Substitutions in a minibinder against a Hydrogenophaga DUF6488 family protein

Target, a DUF6488 family protein from Hydrogenophaga sp.: MTALPRLLLSLALALGGQAALAHTGNCHFHGKTVASATTVTACADERKASLLQAGKLEASWEAVAAPSVTLGAGPKGEEWRVVYDNPRASDPTKRRLFLFFTPQGNFVAANHSGQ

Starting minibinder: RIRDRIRRFLRELARRNPDFEDEIEDFLEYVLEDDDDDDEDDDVDDLLEFLRRAEDFYGNFEDRREILAALR

Structure prediction before any mutation:
Amino acid sequence: MTALPRLLLSLALALGGQAALAHTGNCHFHGKTVASATTVTACADERKASLLQAGKLEASWEAVAAPSVTLGAGPKGEEWRVVYDNPRASDPTKRRLFLFFTPQGNFVAANHSGQ
Amino acid sequence: RIRDRIRRFLRELARRNPDFEDEIEDFLEYVLEDDDDDDEDDDVDDLLEFLRRAEDFYGNFEDRREILAALR
């Protein structure tokens, strides 16, 4: 990357620009409409970035992308399940990250167990 | 009502656990508030499931028995 053109491209790459756009609150939904998988993916990326910023995920999670996104059955009815896989995580029990959303796309929880 | 007790409990939990505050507010606004069918057993089950699922990142808050007692 050159000095000035790198700054433009680097802002998109180095600062996690995708997470910055998701910070605008686009991930708060009212009503009963089922969200798209694209919307849920964007909101999951934002939540993952927040967990990283809070120090809840080790730094190797920053490079993890392309989660699996599925609307399926959960304990209380349908839920979105977003799964990131980080083979570089130092703790083998923490190599998957699960994020759960209501059908409408509102965040419910995150954990490493999938439960 | 039970929803008011859940709100009070969770807001106190958020005060004691600032790192958990964002998840608690999302639950209150988009899980509990967005459900217009009011079933007290469902609300308590939703709370317990929310806390169980958040345990990996926000553990060390009160156990299930203490939670249920606080809602009484």
């Amino acid at each position: 990357m050159t000095a000035l053109p790198r700054l433009l491209l680097s802002l998109a790459l180095a600062l996690g620009g995708q997470a910055a756009l998701a910070h605008t609150g686009n991930c708060h939904f009212h009503g009963k409409t089922v969200a798209s998988a694209t919307t849920v993916t964007a909101c999951a990326d934002e939540r993952k970035a927040s967990l990283l910023q809070a120090g809840k995920l080790e730094a190797s999670w920053e490079a993890v992308a392309a989660p699996s996104v599925t609307l399926g059955a959960g304990p209380k009815g349908e839920e979105w399940r977003v799964v990131y896989d980080n083979p570089r995580a130092s703790d083998p029990t923490k190599r998957r990250l699960f994020l759960f959303f209501t059908p409408q796309g509102n965040f419910v929880a995150a954990n490493h167990s999938g439960q | 009502r039970i929803r008011d007790r859940i709100r009070r409990f969770l807001r106190e939990l958020a005060r004691r656990n600032p790192d958990f505050e964002d998840e608690i507010e999302d639950f209150l606004e988009y899980v509990l508030e967005d459900d217009d069918d009011d079933d007290e057993d469902d609300d308590v089950d939703d709370l317990l499931e929310f806390l169980r699922r958040a345990e990996d990142f926000y553990g060390n808050f009160e156990d299930r028995r203490e939670i249920l007692a606080a809602l009484r």

All structures and binding outcomes here are computed predictions, not laboratory measurements.

Step 1. Y30K replaces a tyrosine in binder helix 2 that hydrogen-bonds to target H28 and rests against H28 and N106. The variant underperforms the starting design in silico and is dropped. It yields no reliable bound structure, which suggests that a flexible, charged lysine cannot replace the flat ring against these target loops.

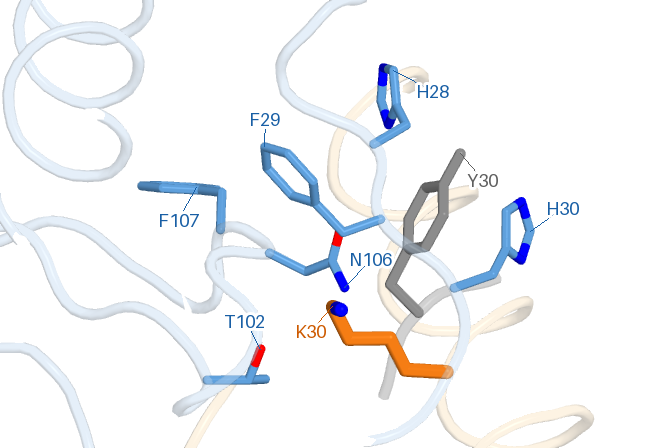
Y30K laid onto the earlier design's pose, with the old side chain gray, the new one orange and target residues, including H28, H30 and N106, blue. The close-ups each come from a single predicted structure, whose polar contacts are dashed; the description keeps to bonds found in a majority of the models.

Step 2. E62G removes a binder loop glutamate that has no persistent contact with the target. Predicted binding is improved, and the variant becomes the running best. The glycine makes no lasting contact either, and binder Y30 loses its hydrogen bond to target H28, so the contacts do not explain the gain.

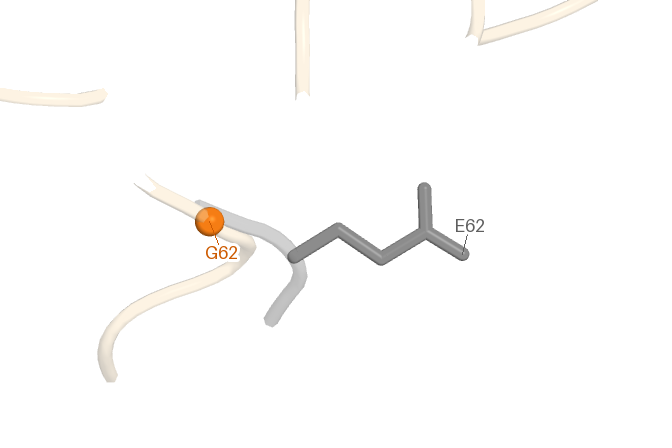
E62G, with no target residue near enough to be drawn.

Step 3. F57S alters a phenylalanine in binder helix 3 that nestles among target L51, K56, L57, L97, A110, N111 and H112, with a backbone hydrogen bond to K56. The substitution is predicted to destabilize the complex severely and is discarded. The variant cannot be placed on the target with confidence. A small, polar serine probably leaves this leucine-lined pocket unfilled.

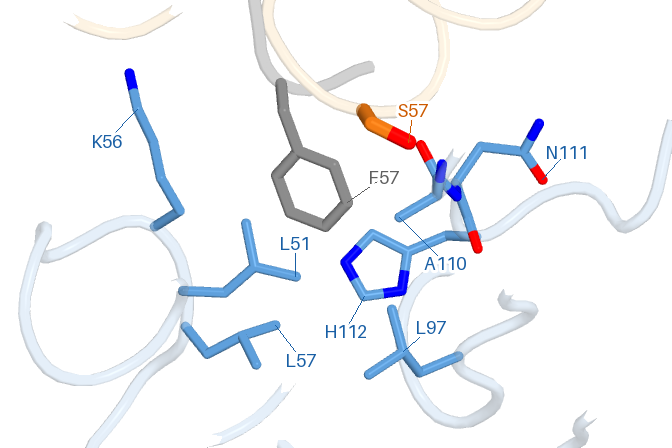
F57S laid onto the earlier design's pose, among target L51, K56, L57, L97 and H112.

Step 4. E23D shortens an acidic side chain in binder helix 2 that lies against target F107. Predicted binding is essentially unchanged, so the running best stands. The aspartate keeps the F107 contact and forms a salt bridge with target R47. Either acid appears to suit this spot.

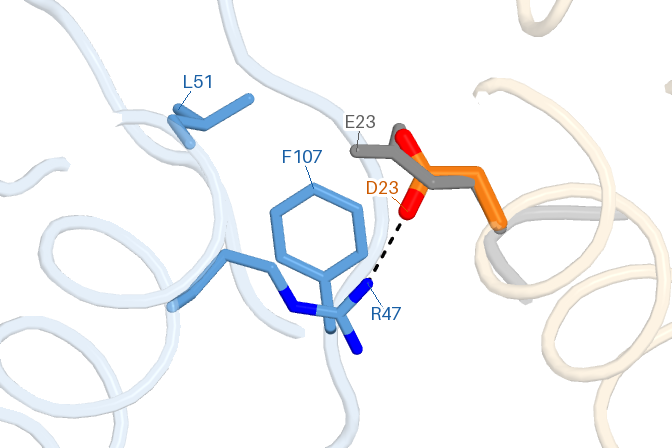
E23D near target R47, L51 and F107.

Step 5. R53H replaces an arginine in binder helix 3 that contacts target P75, F100, A109 and Q115. It also forms a salt bridge with E79 and hydrogen-bonds to the Q115 backbone and, through its own backbone, to N111. The predicted effect is strongly negative, and the arginine stays. No dependable pose emerges, plausibly because histidine is too short and too seldom charged to pair with E79.

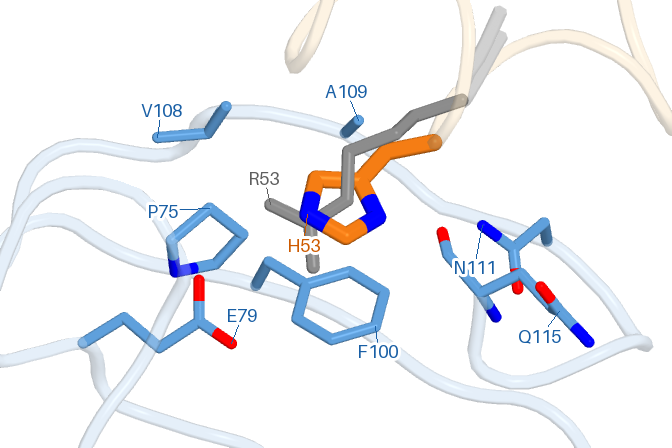
R53H with target P75, E79, F100, N111 and Q115.

Step 6. R52M changes the neighboring binder arginine, which leans on target Q115 and hydrogen-bonds to its backbone. The predicted effect is neutral, and the substitution is not kept. Methionine loses the hydrogen bond but still touches Q115, while binder D56 gains contact with target H112. A long side chain seems sufficient here, even without a charge.

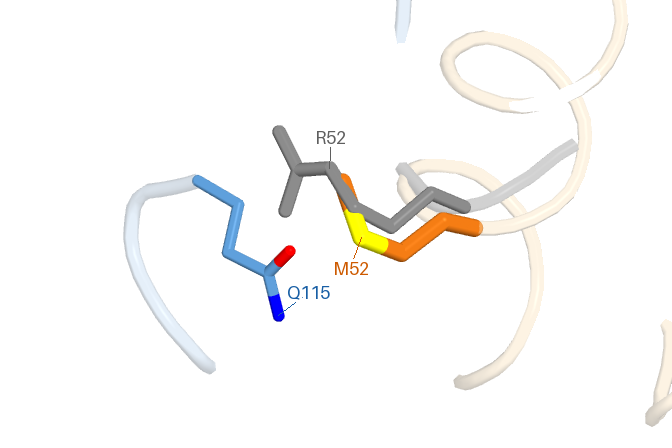
R52M beside target Q115.

Step 7. E49K reverses the charge of a residue in binder helix 3 that sits against target P75. It is expected to reduce affinity and is set aside. Lysine still reaches P75, but binder R52 loses its hydrogen bond to the Q115 backbone. That bond was dispensable in step 6, so a likelier cause may be the added positive charge near target K76 and binder R52 and R53.

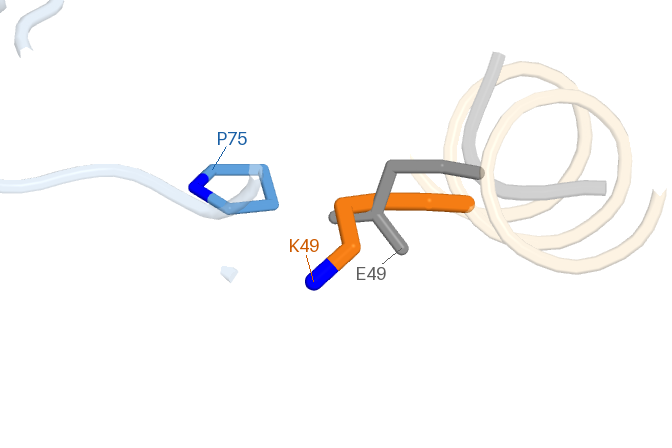
E49K beside target P75.

Step 8. R52N puts asparagine in place of the binder arginine that contacts and hydrogen-bonds to target Q115. Predicted binding is reduced, and the running best retains R52. Asparagine has no stable hold on the target. Binder D19 loses its contact and salt bridge with target K56, binder D45 replaces D46 as the partner of target K76, and binder E49 comes close to the like-charged target E79. Since methionine is tolerated, insufficient reach is a more plausible cause than lost charge.

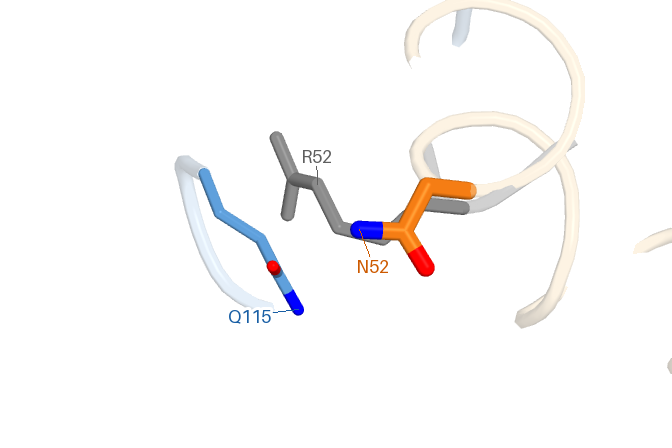
R52N near target Q115.

Step 9. A54N enlarges an alanine in binder helix 3 that only grazes target A110. The variant outperforms the running best in silico by a wide margin and takes its place. Asparagine hydrogen-bonds to the backbone of target V108 and A110 and lies against A109. Binder D26 gains a hydrogen bond to target H28, while binder R52 loses its bond to the Q115 backbone and R53 its contact with A109. The gain probably comes from the amide, which can both donate and accept hydrogen bonds along the target strand.

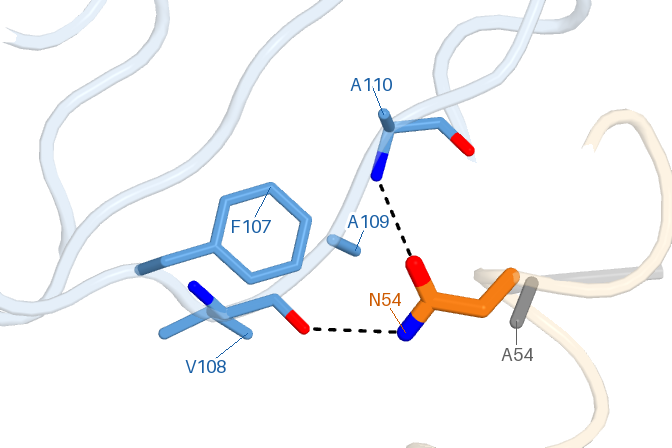
A54N alongside target F107, V108, A109 and A110.

Step 10. D22E lengthens an acid in binder helix 2 that just brushes target R47. Expected affinity stays about the same, and D22 is retained. Glutamate only skims target H28 and R47, so the position appears peripheral. New contacts elsewhere, binder D46 with target K76 and binder R52 with target Q115, bring no evident benefit.

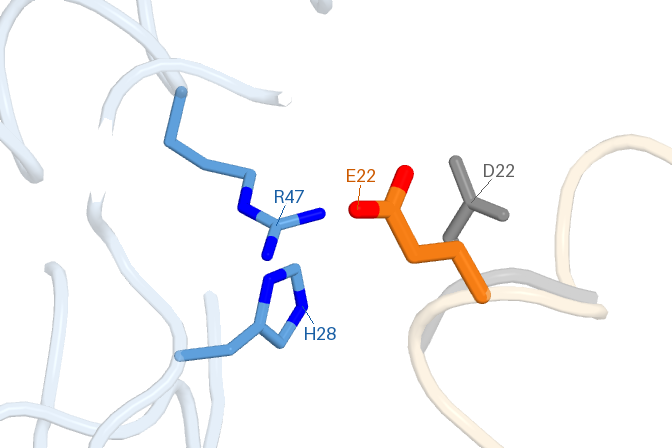
D22E near target H28 and R47.

Step 11. Y58F removes the hydroxyl from a tyrosine in binder helix 3 that rests on target K56. The predicted effect is negative, so the tyrosine remains. Phenylalanine has no sustained target contact, although binder R52 gains a hydrogen bond to Q115 and R53 regains A109. The polar hydroxyl may help hold the ring against the lysine.

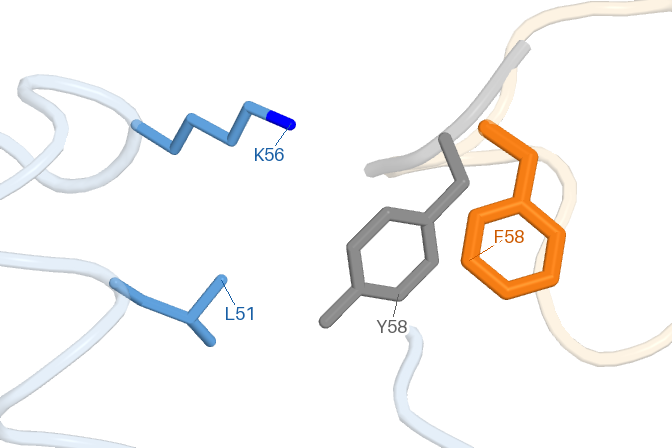
Y58F near target L51 and K56.

Step 12. D45I places a hydrophobic side chain where an aspartate in binder helix 3 forms a salt bridge with target K76. The variant performs on a par with the running best in silico and is not adopted. Isoleucine does not engage the target, but binder D46 now contacts K76. The neighboring acid may compensate, or the salt bridge may simply contribute little.

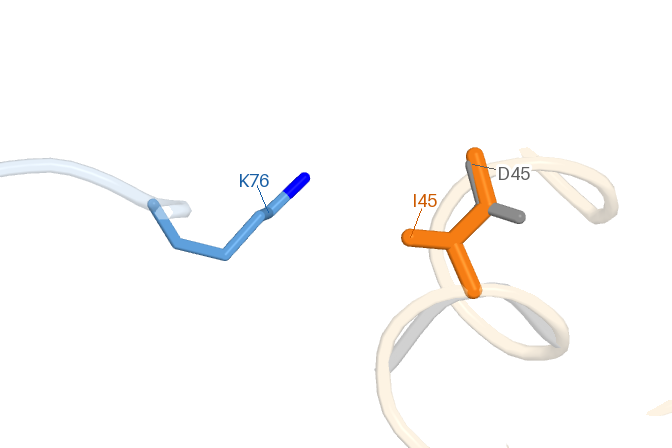
D45I near target K76.

Step 13. R53W swaps in a bulky aromatic for the binder arginine that pairs with target E79, contacts P75 and F100, and hydrogen-bonds to N111 and Q115. Predicted binding is sharply reduced, and the variant is rejected. Tryptophan touches target V108, A109 and Q115 and keeps the backbone bond to N111. It loses P75, F100, the salt bridge and the bond to Q115, so bulk seems a poor replacement for arginine's charged tip.

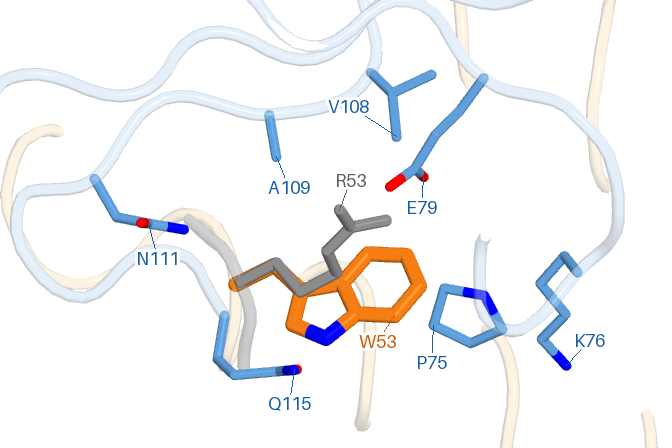
R53W with target P75, E79, V108, A109 and Q115.

Step 14. N54G strips away the binder side chain that hydrogen-bonds to the backbone of target V108 and A110 and contacts A109. This is predicted to destabilize the complex greatly, and N54 is kept. Glycine scarcely reaches A110. Binder Y30 and Y58 lose contact with target H30 and K56, respectively, while binder R53 and D56 pick up A109 and H112. The result supports the value of the amide's hydrogen bonds, though glycine may also loosen the helix.

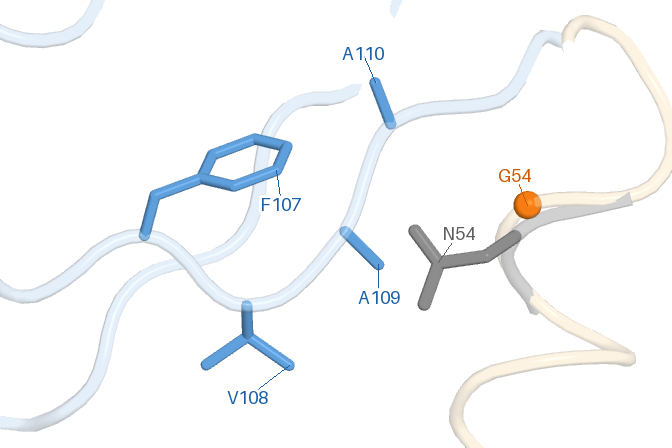
N54G alongside target V108, A109 and A110.

Step 15. R53I introduces a branched hydrophobic residue in place of the binder arginine that reaches target P75, E79, F100 and Q115. The substitution is expected to reduce affinity substantially and is not carried forward. Isoleucine manages only contact with target A109 and the backbone bond to N111. Together with histidine and tryptophan, it suggests that this position needs both length and positive charge.

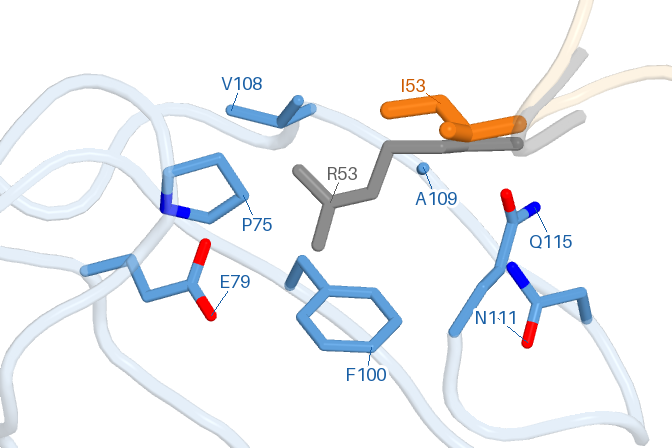
R53I with target E79, F100, A109 and N111.

Step 16. F57Y adds a hydroxyl to the binder ring enclosed by target L51, K56, L57, L97, A110, N111 and H112. The variant badly underperforms in silico, leaving the running best in place. Tyrosine keeps most of the contacts, losing N111 but hydrogen-bonding to H112, and binder R52 gains a bond to target Q115. These changes do not explain so large a drop. One possibility is that the pocket is too tight and nonpolar for the hydroxyl.

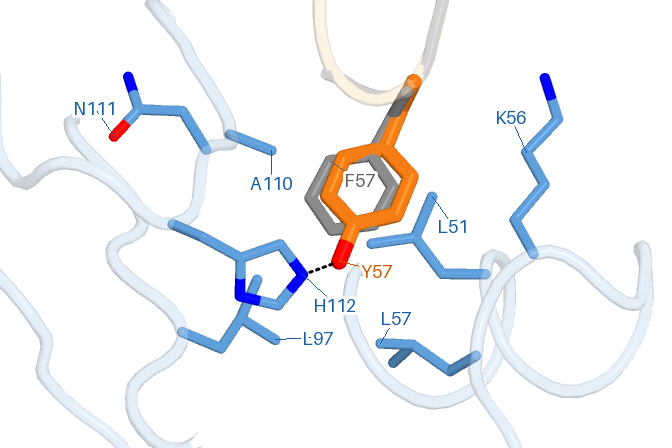
F57Y among target L51, K56, L57, L97 and H112.

The best design overall carries E62G+A54N. It far outperforms the starting design in silico, and its interface is predicted with confidence.

Final minibinder: RIRDRIRRFLRELARRNPDFEDEIEDFLEYVLEDDDDDDEDDDVDDLLEFLRRNEDFYGNFGDRREILAALR

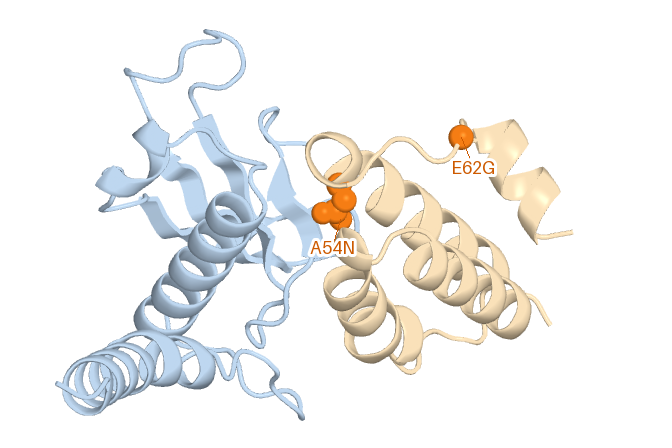
The final complex, with the target pale blue, the binder pale orange and side chains that differ from the start shown as orange spheres.

The predictions favor an interface carried by three positions in binder helix 3. Position 53 needs arginine to reach target E79, position 54 asparagine to hydrogen-bond to the backbone of target V108 and A110, and position 57 phenylalanine to fill the pocket of target L51, L57 and L97. Supporting preferences are tyrosine at binder 30 against target H28, tyrosine at 58 against target K56, and a long side chain at 52 against target Q115. Glycine at 62 is favored for reasons that remain unclear.

Binder positions 22 and 23 accept either acid, and 45 tolerates losing its charge. The predictions argue against histidine, tryptophan or isoleucine at 53, alanine or glycine at 54, and serine or tyrosine at 57. They also disfavor lysine at 30 or 49, asparagine at 52 and phenylalanine at 58.